# Refining a minibinder against an algal dioxygenase

The starting design is an 87-residue minibinder, and its target is an Fe2OG dioxygenase domain-containing protein from Emiliania huxleyi. All structures and outcomes here are computed predictions, not measurements.

Target sequence: MEMPAAGSSPDSVDGLAEHQLDFRDLDALTSLIGHEAVTRLKQLPTEFARLKPRAKGLGGRASALRVSSVFVRRYTADTRPWFMFHHDVPPLTANVALAGDCCHEGGRLLGLFANAVQLVEREEGEVTVHAKGLLHGVTRMRSGVRYSLIIFYREREGVRSFVDGDEE

Starting binder sequence: MSDIEEVKEFLSGQIFDVEIDGKIYRVEIEENEKGNMVSRTYDSKGKLVEINEKPVDEKGTVKVFVPHQFDNKDDVLSYSSKGIKEL

Here is the predicted structure of the unmutated complex.
Amino acid sequence: MEMPAAGSSPDSVDGLAEHQLDFRDLDALTSLIGHEAVTRLKQLPTEFARLKPRAKGLGGRASALRVSSVFVRRYTADTRPWFMFHHDVPPLTANVALAGDCCHEGGRLLGLFANAVQLVEREEGEVTVHAKGLLHGVTRMRSGVRYSLIIFYREREGVRSFVDGDEE
Amino acid sequence: MSDIEEVKEFLSGQIFDVEIDGKIYRVEIEENEKGNMVSRTYDSKGKLVEINEKPVDEKGTVKVFVPHQFDNKDDVLSYSSKGIKEL
Repeated sequence: MEMPAAGSSPDSVDGLAEHQLDFRDLDALTSLIGHEAVTRLKQLPTEFARLKPRAKGLGGRASALRVSSVFVRRYTADTRPWFMFHHDVPPLTANVALAGDCCHEGGRLLGLFANAVQLVEREEGEVTVHAKGLLHGVTRMRSGVRYSLIIFYREREGVRSFVDGDEE
Repeated sequence: MSDIEEVKEFLSGQIFDVEIDGKIYRVEIEENEKGNMVSRTYDSKGKLVEINEKPVDEKGTVKVFVPHQFDNKDDVLSYSSKGIKEL
């Protein structure tokens, strides 16, 4: 079983240390979350396209998206303590709560929906899938550790498959 | 820490841009002495075009003035163990 390497590179969006563990391939991810979960994650773009046909910036293109990278992001009060409002770079993102909100103080997902800022409550194993247009962030950590599994999806054109995500 | 306090901490001092109908607006949010969140929205020339003062409600929700185009409900799906979750 091959575990992903930890990274501390600056995040391209906010410049804070990423503190993430990248996966080299889906077999490594399967070892963490199981085959059934990986199969479901691969189906999310098609499901999103069916259930959200009016998503801004994606339209019907969501079904053409494929896994382009997978990593676990780690937040603590001392290392990566929060993430200000931002948009993701990839067209579609899945965010899996590897631990629920009850397991840490702070570190709450929130977003700007229509004209309201709202917390998005998360229990362990819950998944939020969002298009690039969602302005969202993570509130400041107070204690404990927040782990999220992040899957980015991109169009196949010009994007290496997830298997080759860390290599040229 | 309550949901109200957590959201106030996150939003106080936030500055972000939104694109509405091809136009870029800058939103600045701060807490006033009443404990309400004040959002100020500026156009691309730096002119203040809207100011809004709202409390954070008991669920941690606060209204921020942005034009209607920012309806992100179509941009999100959420799943629980029981199926698709309403946000």

The binder's first helix sets Phe10 into a largely hydrophobic patch that includes target Trp82, Met84, Phe85 and Leu110, while nearby acidic side chains pair with target arginines. A long binder loop makes backbone hydrogen bonds to target Asn115 and Val117. Beyond it, a binder strand carrying Leu77 and Tyr79 pairs with the backbone of target Val129 and Val127.

## Round 1: Q14E

Binder Gln14, in the first strand, rests against target Met84. Substituting glutamate leaves the prediction essentially unchanged, so the starting design remains the running best. Glu14 touches target Phe85 instead, suggesting that a side chain of similar shape can trade one contact for another here.

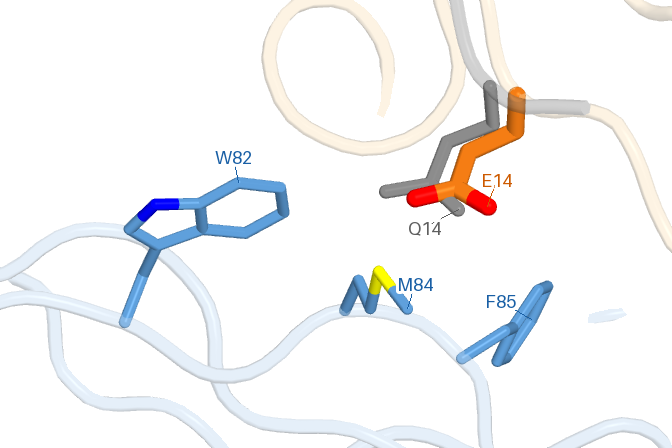
Q14E near target Trp82, Met84 and Phe85, with the old side chain gray, the new one orange and target residues blue. Throughout, dashed lines are the polar contacts of just the one model drawn; the discussion ignores those that don't recur across predictions.

## Round 2: F10N

Asparagine replaces binder Phe10, whose ring contacts target Trp82, Met84, Phe85, Leu110, Gly137, Val138 and Thr139. The predicted effect is negative, and phenylalanine stays.

Of those partners Asn10 keeps only Thr139, while adding a hydrogen bond to the backbone of target Arg140. A small polar amide probably cannot make up for the hydrophobic surface that the ring buries.

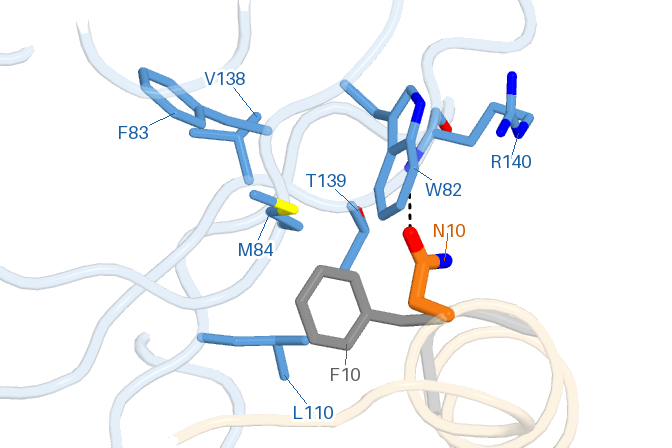
F10N among target Trp82, Met84, Leu110, Thr139 and Arg140.

## Round 3: F10L

The same Phe10, spanning the target's hydrophobic patch, now becomes leucine. This too has a negative predicted effect and is dropped.

Leu10 reaches target Trp82, Leu110 and Thr139 but misses Met84, Phe85, Gly137 and Val138. Together, the two substitutions suggest that being hydrophobic is not enough: the patch seems to need the size and flat shape of the ring.

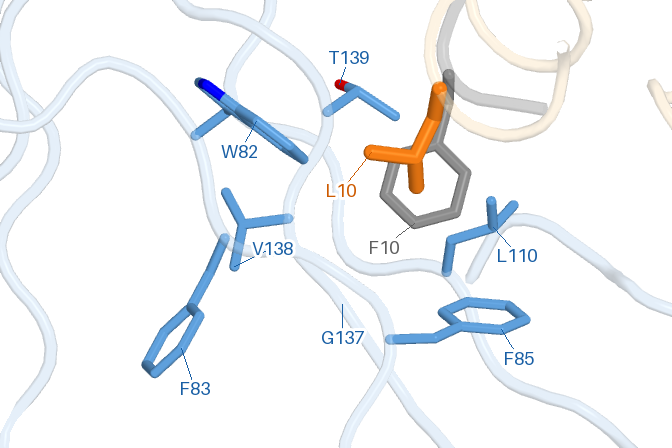
F10L among target Trp82, Phe85, Leu110 and Thr139.

## Round 4: Q69E

Binder Gln69, a loop residue with no stable contact to the target, becomes glutamate. The predicted effect is positive, and Q69E enters the running best.

Glu69 has no stable partner either, so direct contacts do not explain the gain. Longer-range attraction to a basic residue such as target Lys56 is only a possibility.

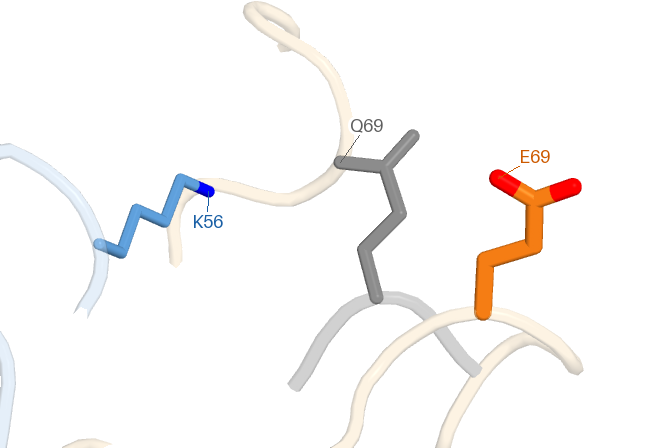
Q69E shown with target Lys56.

## Round 5: D3N and V66D

In the first helix, binder Asp3 forms a salt bridge with target Arg108 and touches Leu119, but also lies near the like charge of target Glu121. In the loop, binder Val66 leans on target Ala114 and Asn115. Changing them to asparagine and aspartate, respectively, has a positive predicted effect, and both are carried forward.

Asn3 hydrogen-bonds to Arg108 and still touches Leu119, plausibly escaping repulsion from Glu121. Asp66 only grazes Asn115, while neighboring binder Phe65 gains packing against that residue. Either substitution, or both, could be responsible.

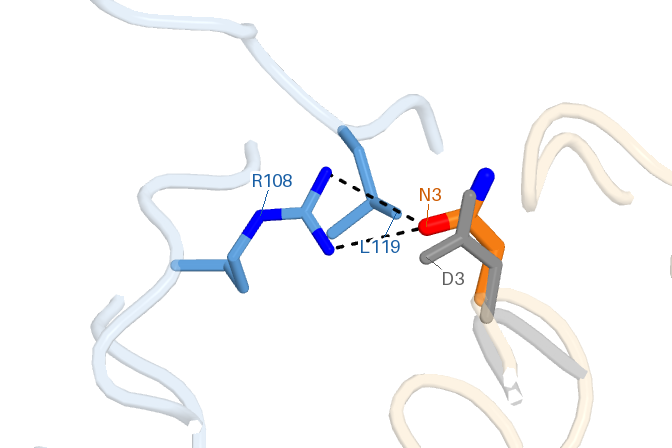
D3N beside target Arg108 and Leu119.

## Round 6: N3D and Y79F

Binder Asn3, hydrogen-bonded to target Arg108, reverts to aspartate. Phenylalanine also replaces binder Tyr79, which lies against target Leu44, Glu47 and Val129 and hydrogen-bonds to Glu47. The predicted effect is neutral, and neither is kept.

Asp3 recovers both its salt bridge and its proximity to target Glu121. Phe79 loses Glu47 but retains the other packing and the backbone bond to target Val127. Since aspartate returns without an evident penalty, the previous gain cannot safely be credited to charge relief alone.

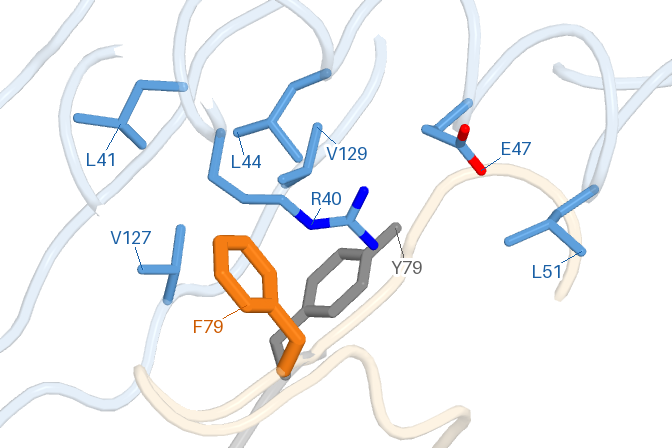
Y79F with target Leu44, Glu47, Val127 and Val129.

## Round 7: K63L and D74I

Two charged binder loop residues become hydrophobic: Lys63, which brushes target Asn115 and Ala116, and Asp74, which contacts target Arg54. The prediction hardly moves, and the running best stands.

Leu63 settles against Asn115, and Ile74 meets target Gly133 and Leu134. Elsewhere, binder Asn72 and Lys73 lose hydrogen bonds to target Leu112 and Lys52, so the gains and losses may cancel.

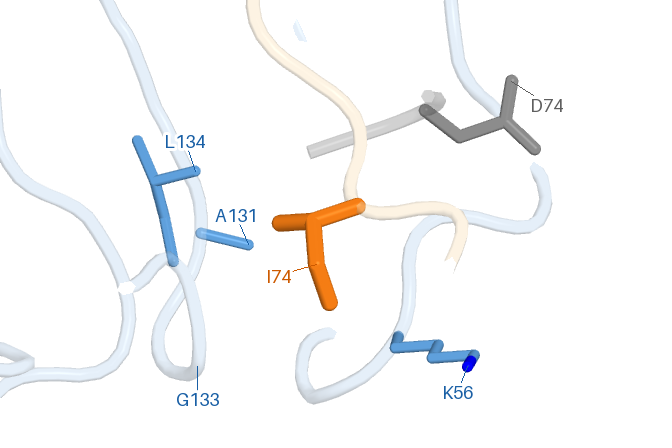
D74I near target Lys56, Ala131, Gly133 and Leu134, with the old binder overlaid on the new pose.

## Round 8: F70I and Y79D

Binder Phe70, in the loop against target Leu112 and Ala114, becomes isoleucine, while Tyr79, against target Leu44, Glu47 and Val129, becomes aspartate. The pair is predicted to be neutral and is not adopted.

Both new residues only skim the target, and the hydrogen bonds of position 79 disappear, along with some from binder Asn72 and Lys73. The contacts do not explain why these losses cost so little.

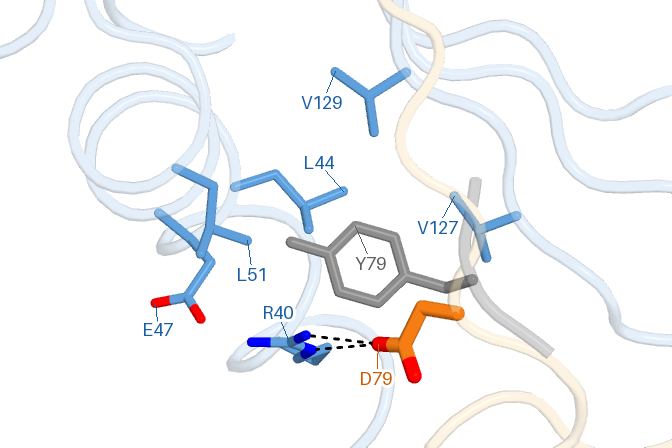
Y79D with target Arg40, Leu44, Glu47, Val127 and Val129.

## Round 9: F16Y and F65W

Binder Phe16, in the first strand, touches target Phe85 and Leu135. Binder Phe65 holds target Asn115 through packing and backbone hydrogen bonds. Enlarging them to tyrosine and tryptophan, respectively, gives a negative predicted effect, so both phenylalanines remain.

Tyr16 keeps its partners and adds target Leu112, whereas Trp65 has no lasting contact. The bulky indole may pull the loop away from Asn115, although a cost from placing tyrosine's hydroxyl among hydrophobic residues cannot be excluded.

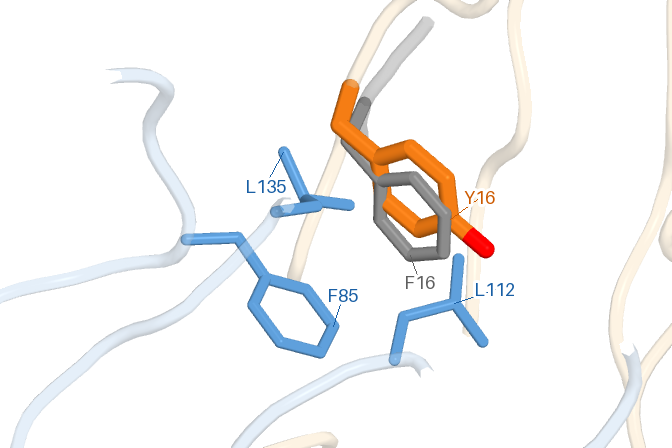
F16Y beside target Phe85, Leu112 and Leu135.

## Round 10: F70T

Threonine replaces binder Phe70, the ring resting on target Leu112 and Ala114. No appreciable change is predicted, and the running best keeps phenylalanine.

Thr70 makes no stable contact, and binder Asn72 loses its bond to the Ala114 backbone. Read alongside round 8, this suggests that the ring contributes little, in contrast to Phe10.

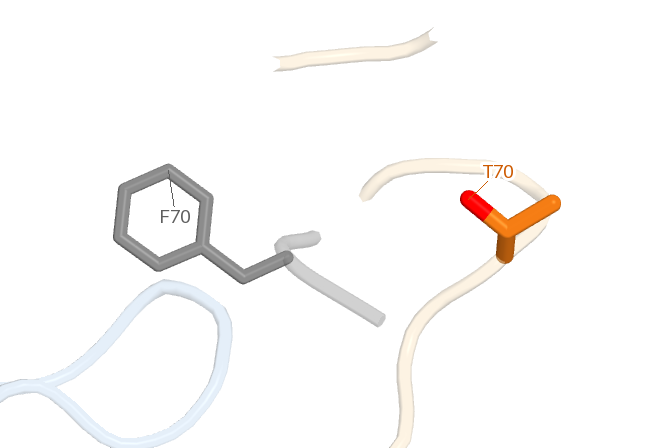
F70T, with the old binder overlaid on the new pose and no target residue close enough to draw.

## Round 11: N52K

Binder Asn52, in the fourth strand and without a regular target partner, becomes lysine. The predicted effect is neutral, so the substitution is left behind. The lysine finds no partner either, and its charge is probably too remote to matter.

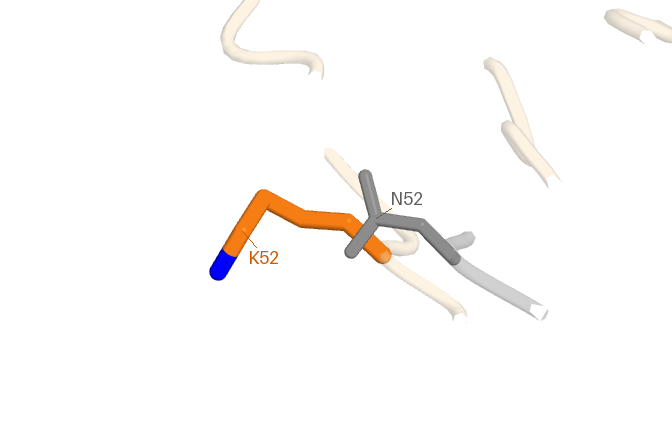
N52K, with no target residue close enough to draw.

## Round 12: E6L and G60S

Binder Glu6, in the first helix, makes a salt bridge to target Arg108 and a hydrogen bond to Thr139. Binder Gly60, in a loop, lightly touches target Val117, Gln118 and Leu119. With leucine and serine in their places, the predicted effect is strongly negative, and both are discarded.

Leu6 touches target Gly106 but can form neither polar interaction, a likely source of the loss. Ser60 remains at the fringe, yet replacing a flexible glycine could strain the loop, and binder Phe65 and Asn72 each lose a contact. The two effects cannot be separated here.

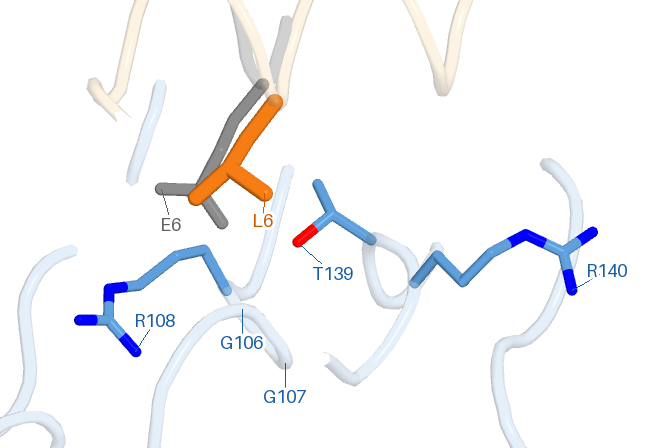
E6L near target Gly106, Arg108 and Thr139.

## Round 13: I4E

Binder Ile4 belongs to the first helix but has no persistent target contact. Glutamate here makes little predicted difference and is not retained. Glu4 also stays clear of the target, illustrating how a helix can place a tolerant position right beside interface residues.

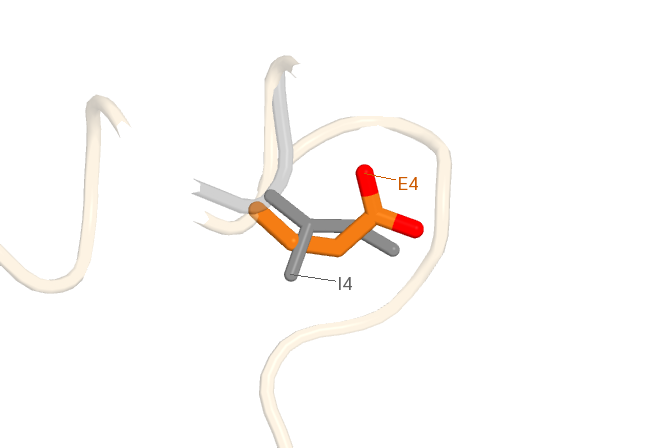
I4E, with no target residue near enough to show.

## Round 14: K85A

Near the binder's C-terminus, Lys85 forms a salt bridge with target Glu126 and hydrogen-bonds to the backbone of Glu121. Trimming it to alanine has a neutral predicted effect, leaving the running best unchanged.

Ala85 just grazes target Gly125 and Val127, the pose shifts, and binder Asn72 and Lys73 lose hydrogen bonds. A salt bridge near a chain end may be worth little, though the shift complicates that reading.

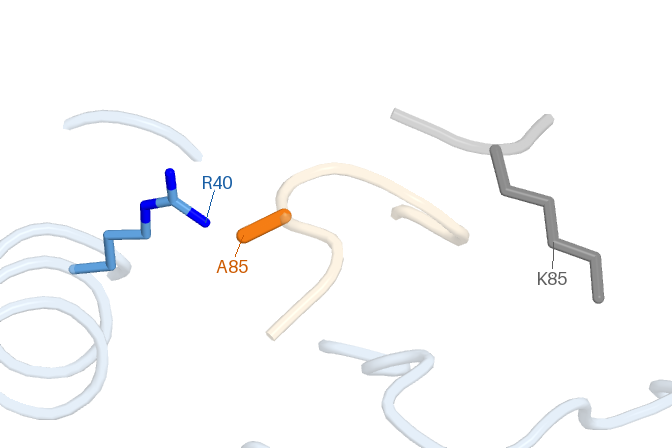
K85A with target Arg40, the old binder overlaid on the new pose.

## Round 15: E69D

Binder Glu69, which in the running best brushes target Asn115, is shortened to aspartate. The prediction is about level, and glutamate stays.

Asp69 has no stable target contact. The similar result for both acids would fit a role for charge more than reach, without proving it.

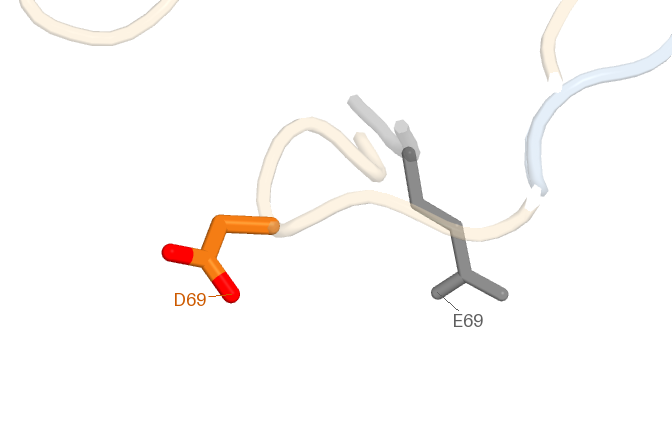
E69D, with the old binder overlaid on the new pose and no target residue near enough to show.

## The final design

The overall best is the design from round 5, carrying D3N, V66D and Q69E. It is predicted to bind better than the start, and its interface is modeled with confidence.

Final binder sequence: MSNIEEVKEFLSGQIFDVEIDGKIYRVEIEENEKGNMVSRTYDSKGKLVEINEKPVDEKGTVKVFDPHEFDNKDDVLSYSSKGIKEL

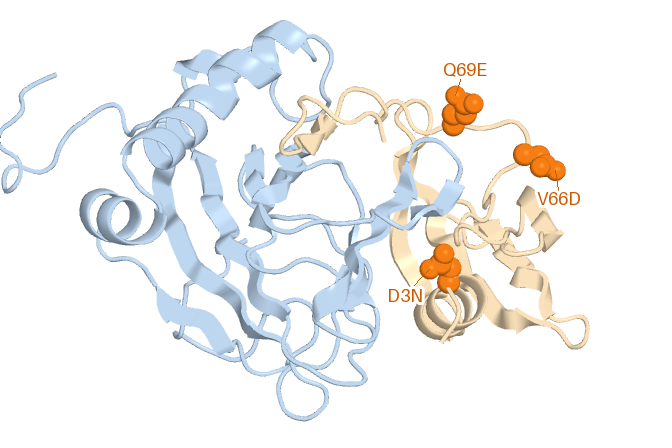
The final complex, with the target pale blue, the binder pale orange and the side chains changed by D3N, V66D and Q69E as orange spheres.

## What this target wants from a binder

The predictions favor a large aromatic side chain at binder position 10, covering the patch around target Trp82, Met84, Phe85 and Leu110. They also favor keeping Glu6 opposite target Arg108 and Thr139, glycine at 60, and phenylalanines at 16 and 65, although that evidence comes from paired substitutions. Backbone hydrogen bonds from binder positions 62, 64, 65, 75, 77 and 79 extend the modeled interface.

An acidic residue is preferred to glutamine at binder position 69, and Asn3 with Asp66 is favored as a pair. Positions 4, 14, 52, 63, 70, 74, 79 and 85 tolerate the substitutions tried, with no predicted gain. The predictions argue against shrinking Phe10, against enlarging the rings at 16 and 65 together, and most strongly against combining a hydrophobic residue at 6 with the loss of Gly60.